Student: The target is a PadR family transcriptional regulator: MKRDDRKTIRGKGWKRTTSIALDKYTAISSAILEVLTTEPMSFSDVVRGVKRRVKSFSGSIAWYTITCLRELESQKKIIRHKTKPVGYTKKNS

The starting nanobody is: QVQLQESGGGLVQAGGSLRLSCAASGSISGIYFMTWYRQAPGKQREWVATMPSDGDTEYASSVEGRFTLSRDNAKNTVYLQMNSLKPEDTAVYYCNLFTLAGEYWGQGTQVTVSS

Predicted complex (target, then binder):
Amino acid sequence: MKRDDRKTIRGKGWKRTTSIALDKYTAISSAILEVLTTEPMSFSDVVRGVKRRVKSFSGSIAWYTITCLRELESQKKIIRHKTKPVGYTKKNS
Amino acid sequence: QVQLQESGGGLVQAGGSLRLSCAASGSISGIYFMTWYRQAPGKQREWVATMPSDGDTEYASSVEGRFTLSRDNAKNTVYLQMNSLKPEDTAVYYCNLFTLAGEYWGQGTQVTVSS
Repeated sequence: MKRDDRKTIRGKGWKRTTSIALDKYTAISSAILEVLTTEPMSFSDVVRGVKRRVKSFSGSIAWYTITCLRELESQKKIIRHKTKPVGYTKKNS
Repeated sequence: QVQLQESGGGLVQAGGSLRLSCAASGSISGIYFMTWYRQAPGKQREWVATMPSDGDTEYASSVEGRFTLSRDNAKNTVYLQMNSLKPEDTAVYYCNLFTLAGEYWGQGTQVTVSS
């Protein structure tokens, strides 16, 4: 995996696509999948879990977390539950 | 649409303090992020601090402990309190709002820290 590569984020509901460095996508998306379970977690709980797993990160972990959650949802690797508050789970395999 | 207006920049001696403001006009709904970036001459734009609508405020390591974000929801305004300023903090500071509807930028406010 080249460090200069970028990941395009097409998340549902966003007016514009965005791109992030592929290594940042990989680090944050991997951490999300390690943090999530089949029990719903709030956005802020996911962020706290990601912060515990990712070190020396340049940028807002919260911003990258919501960005990667949207992409993982579009790939059907996680489920966003439209509860109040919104909850996230890993998709059963 | 949302428009952002920064204010509070200026010239200050090292060790001094400034408070920047970012006032948002328009309606904001859902999860959003209020972020400060800065850009010094000849350098790339640098992330400074982010306040998510849901969750904890985050700071770059270079400013943590010196800078504090706060919010006044009644005025739709985010503040960046900058203490113990250093010449390295000299930059144009930009307010950013990121939402599901879009991303919005202010025009920037100059902060100059003299030694």

Tutor: All the structures and binding effects here are computed, so however believable, they remain unmeasured.

Student: Numbering sequentially along each chain, what do the binder substitutions Gly55Asn and Glu58Val do?

Tutor: Predicted affinity is far lower, with no reliable pose. Binder Gly55 has no steady contact, but Glu58 in CDR2 forms a salt bridge with target Lys51 and hydrogen bonds to Ser60 and the backbone of Ile61 and Ala62. Valine's side chain can make none of these bonds, which probably explains the drop.

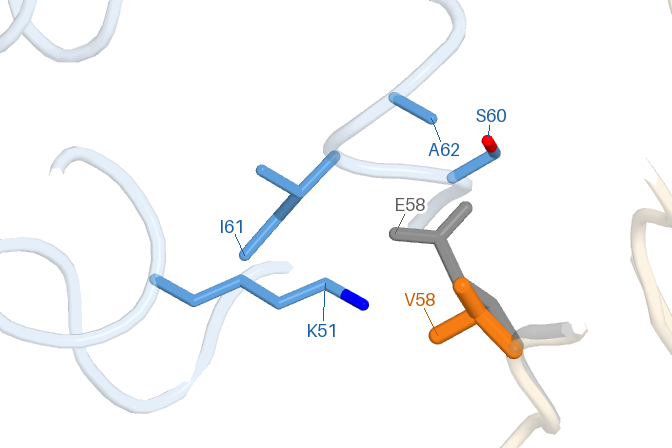
Glu58Val overlaid on the earlier pose near target Lys51 and Ser60, with the old side chain gray, the new orange and the target blue. The close-ups each come from a single predicted structure, whose polar contacts are dashed; the discussion ignores those that don't recur across predictions.

Student: What about Asp54Tyr, Gly55Gln and Glu58Leu?

Tutor: They also give much lower predicted affinity and an uncertain pose. Binder Asp54 only grazes target Phe43, so the likelier cause is leucine at 58, which offers bulk without glutamate's charge or hydrogen-bond acceptors.

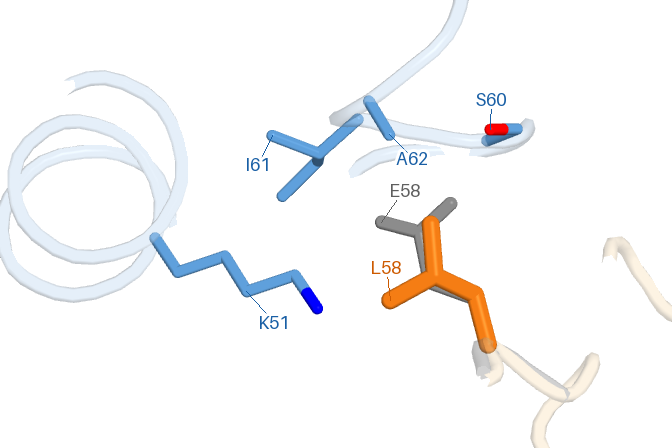
Glu58Leu overlaid on the earlier pose near target Lys51 and Ser60.

Student: And Phe33Tyr with Asp56Tyr?

Tutor: Predicted affinity falls, and the pose is unresolved. Binder Phe33 in CDR1 rests against target Ala62, Trp63 and Ile66, a nonpolar helix face that may not welcome a hydroxyl. Asp56 has no steady contact, though a ring there could also interfere.

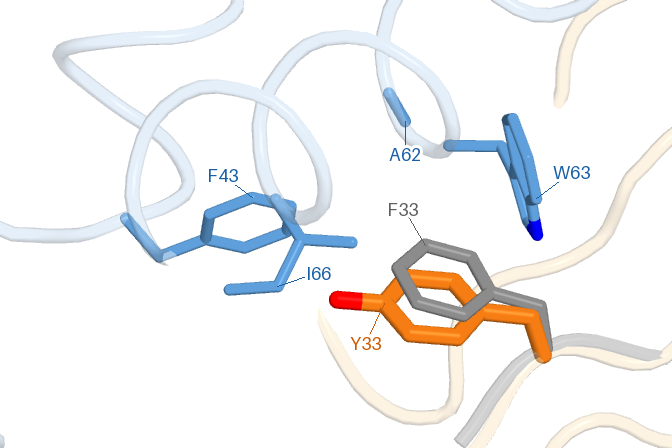
Phe33Tyr overlaid on the earlier pose near target Ala62, Trp63 and Ile66.

Student: How do Asp54Tyr, Leu100Lys and Ala101Tyr fare?

Tutor: This round has lower predicted affinity, again without a dependable pose. Binder Leu100 in CDR3 lies against target Trp14, and lysine may suit that aromatic surface less. The two tyrosines, replacing residues with little or no contact, could contribute too.

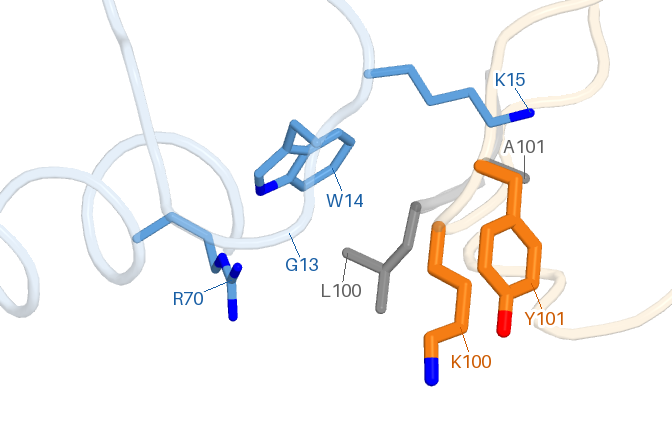
Leu100Lys and Ala101Tyr overlaid on the earlier pose near target Trp14 and Arg70.

Student: What happens with Asp54Met and Glu58Tyr?

Tutor: Predicted affinity drops sharply, and no clear pose emerges. Tyrosine can hydrogen-bond, but it is bulky and neutral, so it probably cannot replace glutamate between target Lys51 and Ser60.

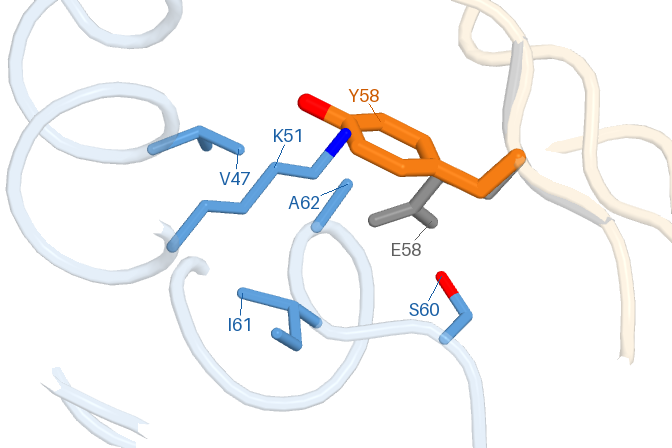
Glu58Tyr overlaid on the earlier pose near target Lys51 and Ser60.

Student: And Asp54Ser with Leu100Ala?

Tutor: The pair lowers predicted affinity and leaves the pose in doubt. Alanine would cover less of target Trp14 than leucine does, but the loss of the binder's charge at 54 could matter as well.

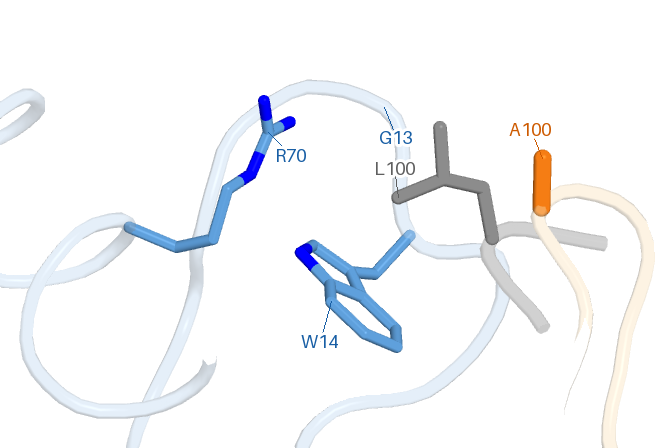
Leu100Ala overlaid on the earlier pose near target Trp14 and Arg70.

Student: What comes of Pro52Gly, Asp54Gly and Leu100Ile?

Tutor: Lower predicted affinity, with no trustworthy pose. Binder Pro52 only brushes target Ala62, but two glycines may loosen CDR2. Isoleucine stays hydrophobic, though its branching could fit target Trp14 differently.

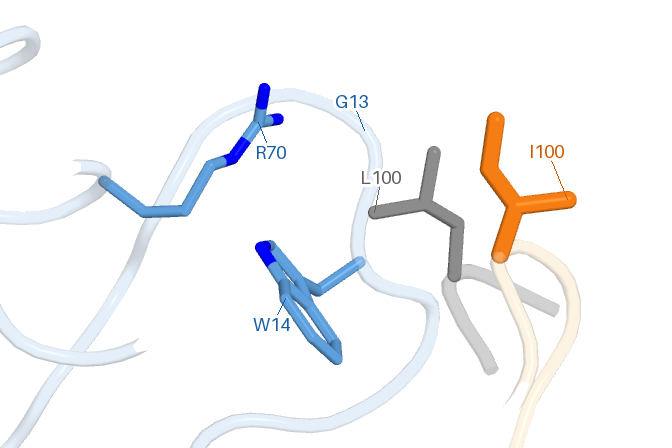
Leu100Ile overlaid on the earlier pose near target Trp14 and Arg70.

Student: What about Gly55Ala and Asp56Leu?

Tutor: Predicted affinity is higher, making this the best design so far. Neither position had a steady contact; now binder Ala55 meets target Phe43 and Leu56 lightly touches Lys51. The pose shifts, settling binder Ile31 against target Ile66 and binder Pro52 against target Ala62. The extra nonpolar contact plausibly helps.

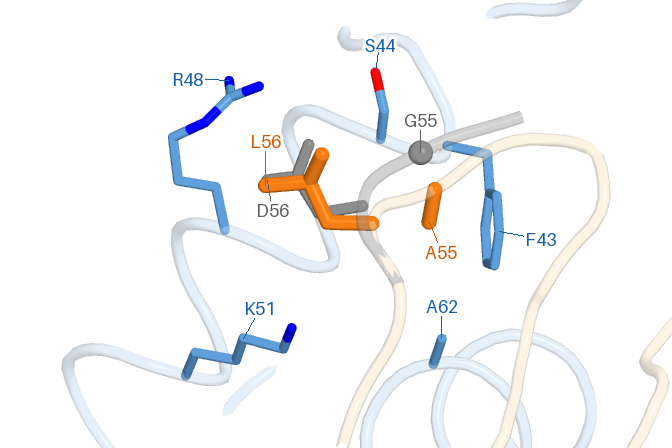
Gly55Ala and Asp56Leu near target Phe43 and Lys51.

Student: With those kept, what do Met34Thr, Pro52Leu and Thr57Lys do?

Tutor: They raise predicted affinity, and all three carry forward. Where binder Pro52 met target Ala62, leucine reaches Phe43, Ser44 and Val47, a largely hydrophobic helical patch. The pose moves again: binder Ile31 gains target Val86 and Tyr88, and binder Thr50 hydrogen-bonds to target Ser60. Positions 34 and 57 make no steady contact before or after, so leucine is the likeliest contributor, though it isn't tested alone.

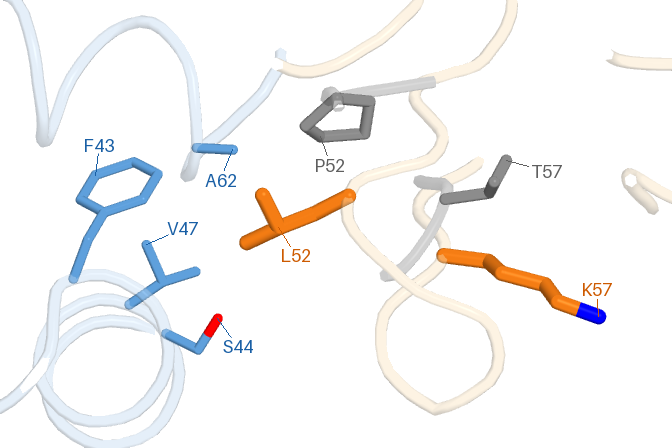
Pro52Leu and Thr57Lys near target Phe43, Ser44 and Val47.

Student: How about Phe98Pro, Thr99Asp and Leu100Ile?

Tutor: Predicted affinity is far below the best design so far. Binder Phe98 now covers target Trp63 and Ile66, while proline keeps only Ile66. In a shifted pose, binder position 100 trades target Ile66 for Arg80, and its backbone hydrogen bond to Arg70 passes to Asp99. Losing the ring against Trp63 is probably costly.

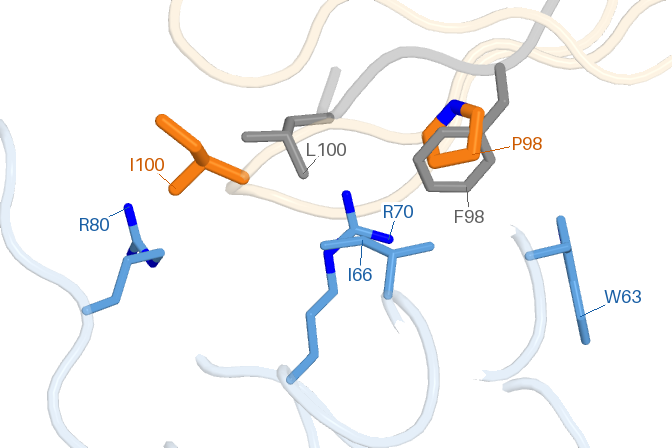
Phe98Pro and Leu100Ile near target Trp63, Ile66, Arg70 and Arg80.

Student: And Phe33Leu, Leu100Pro and Ala101Asp?

Tutor: A large fall in predicted affinity follows. Binder positions 33 and 100 both lose target Ile66, although Pro100 keeps the backbone bond to Arg70, and Asp101 merely skims target Trp14. Binder Tyr32 picks up Ile66, but Ile31 leaves target Phe43, Val86 and Tyr88. The smaller side chains seem to cover this hydrophobic face less well.

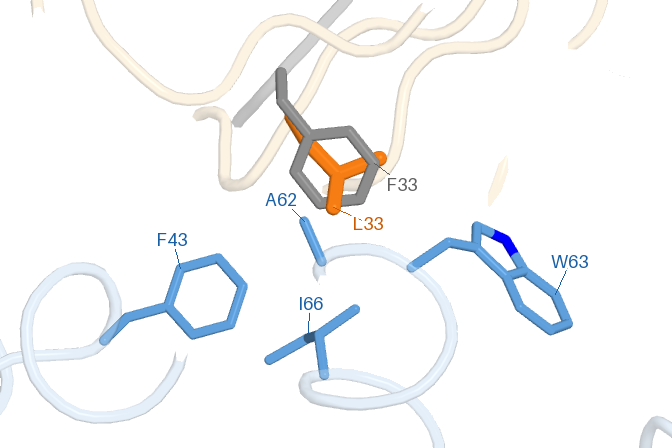
Phe33Leu near target Phe43, Ala62, Trp63 and Ile66.

Student: What do Leu52Gly, Ala55Lys and Leu100Phe give?

Tutor: Predicted affinity goes down. Glycine surrenders leucine's contacts with target Phe43, Ser44 and Val47, the most obvious cost. Binder Lys55, like the alanine, only grazes target Arg48, and Phe100 exchanges target Ile66 and Arg70 for Val86. Binder Tyr32 replaces Ile31 against target Phe43 and Tyr88.

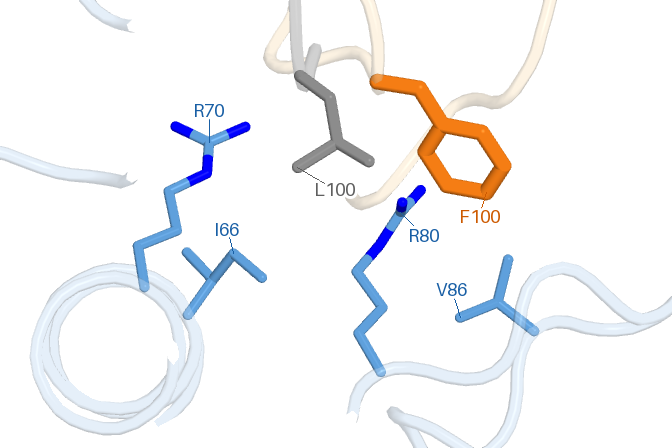
Leu100Phe near target Ile66, Arg70 and Val86.

Student: What about Ile31Tyr with Thr50His?

Tutor: The result is much lower predicted affinity and no settled pose. Binder Ile31 nestles among target Phe43, Ile66, Val86 and Tyr88, while binder Thr50 hydrogen-bonds to target Ser60. Either larger ring could crowd its site.

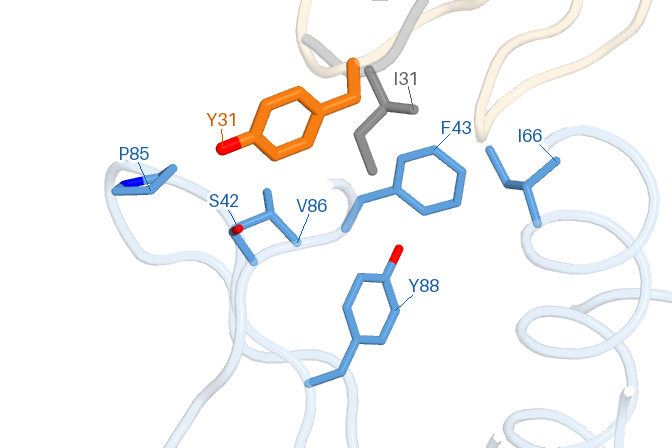
Ile31Tyr near target Phe43, Ile66, Val86 and Tyr88.

Student: And Glu58His with Phe98Met?

Tutor: Predicted affinity plunges, and the pose is unreliable. Histidine cannot supply the negative charge for target Lys51, and flexible methionine lacks the flat ring that lies against target Trp63 and Ile66. Either loss could be responsible.

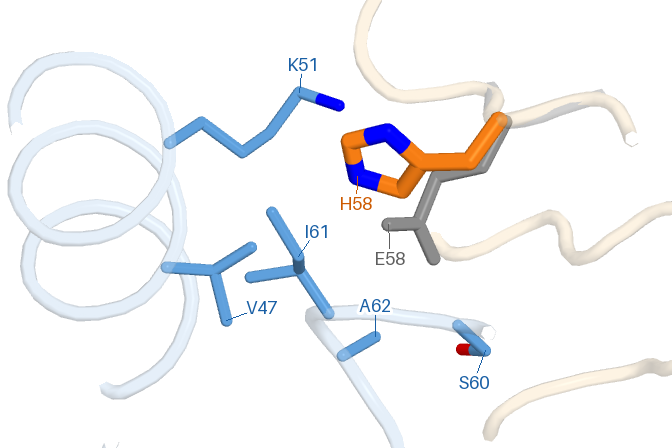
Glu58His overlaid on the earlier pose near target Lys51 and Ser60.

Student: How do Ala55Gly and Glu103Asp fare?

Tutor: Predicted affinity rises, so this becomes the best design so far. The local contacts don't explain it: binder position 55 loses its faint touch on target Arg48, and 103 loses a hydrogen bond to target Trp63. Binder Tyr32 takes over from Ile31, meeting target Phe43 and Ile66 and hydrogen-bonding to Tyr88. That may help, but the same exchange accompanied a drop in the Leu52Gly round.

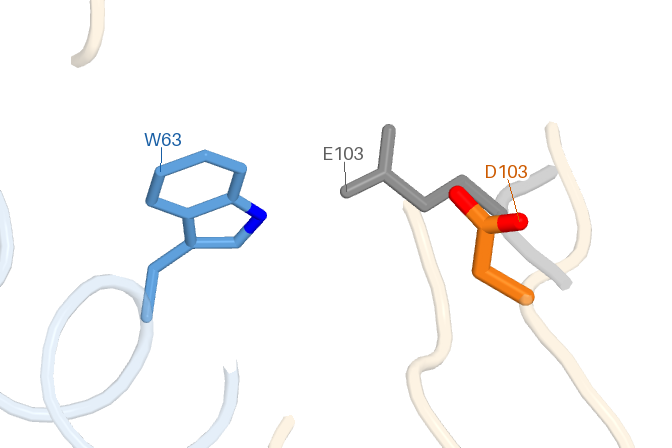
Glu103Asp near target Trp63.

Student: What about Asp54Ser with Phe98Leu?

Tutor: Predicted affinity is far lower, without a credible pose. Binder Asp54 by now hydrogen-bonds to target Ser44 and forms a salt bridge with Arg48, which serine cannot do. Leucine also has less surface than Phe98 offers target Trp63, Ile66 and Arg70. Both probably cost something.

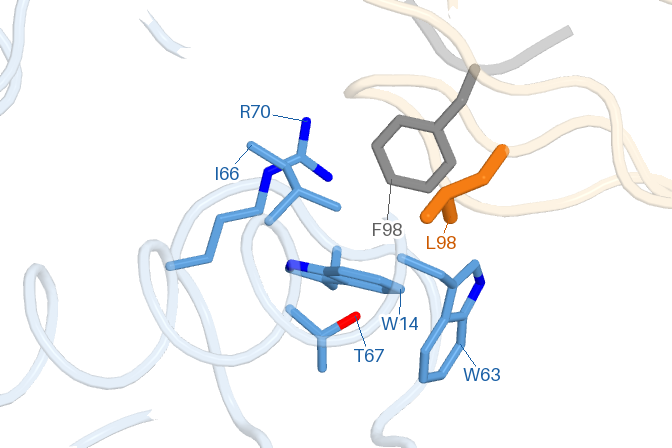
Phe98Leu overlaid on the earlier pose near target Trp63, Ile66 and Arg70.

Student: Which design is best overall?

Tutor: The one from the Ala55Gly and Glu103Asp round, with a confidently modelled interface and far higher predicted affinity than the start. Position 55 is glycine again, leaving Met34Thr, Pro52Leu, Asp56Leu, Thr57Lys and Glu103Asp.

Its sequence is: QVQLQESGGGLVQAGGSLRLSCAASGSISGIYFTTWYRQAPGKQREWVATMLSDGLKEYASSVEGRFTLSRDNAKNTVYLQMNSLKPEDTAVYYCNLFTLAGDYWGQGTQVTVSS

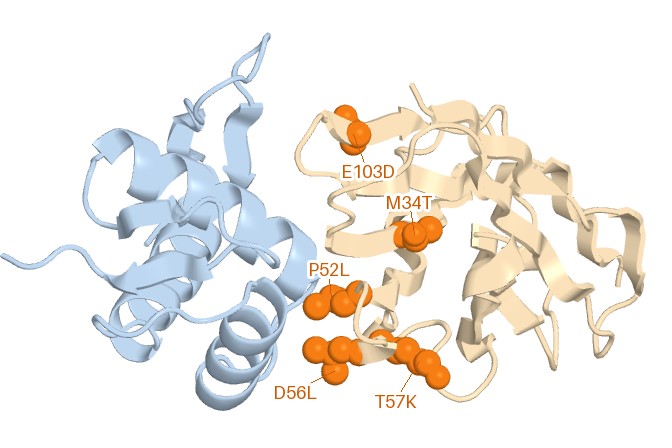
The whole final complex, with the target pale blue, the binder pale orange and side chains differing from the start as orange spheres.

Student: So what does this target want from a binder?

Tutor: The predictions favor hydrophobic cover for its helices, edged by polar anchors. Binder Tyr32, Phe33 and Phe98 spread aromatic rings across target Phe43, Ala62, Trp63 and Ile66. Binder Leu52 fills the patch by target Phe43 and Val47, Leu100 meets target Val86, and binder Trp47 lies over the target's Gly59 and Ser60 loop.

The anchors are two binder acids, Glu58 for target Lys51, Ser60 and the nearby backbone, and Asp54 for target Ser44 and Arg48. Binder Thr50 adds a small hydroxyl beside target Ser60.

The predictions argue against removing the acid at 58, replacing either phenylalanine, shrinking 52 to glycine, or putting rings at 31 and 50 together. Every round that changes Asp54 or Leu100 also has lower predicted affinity. Since substitutions always come in groups, each single preference remains an inference.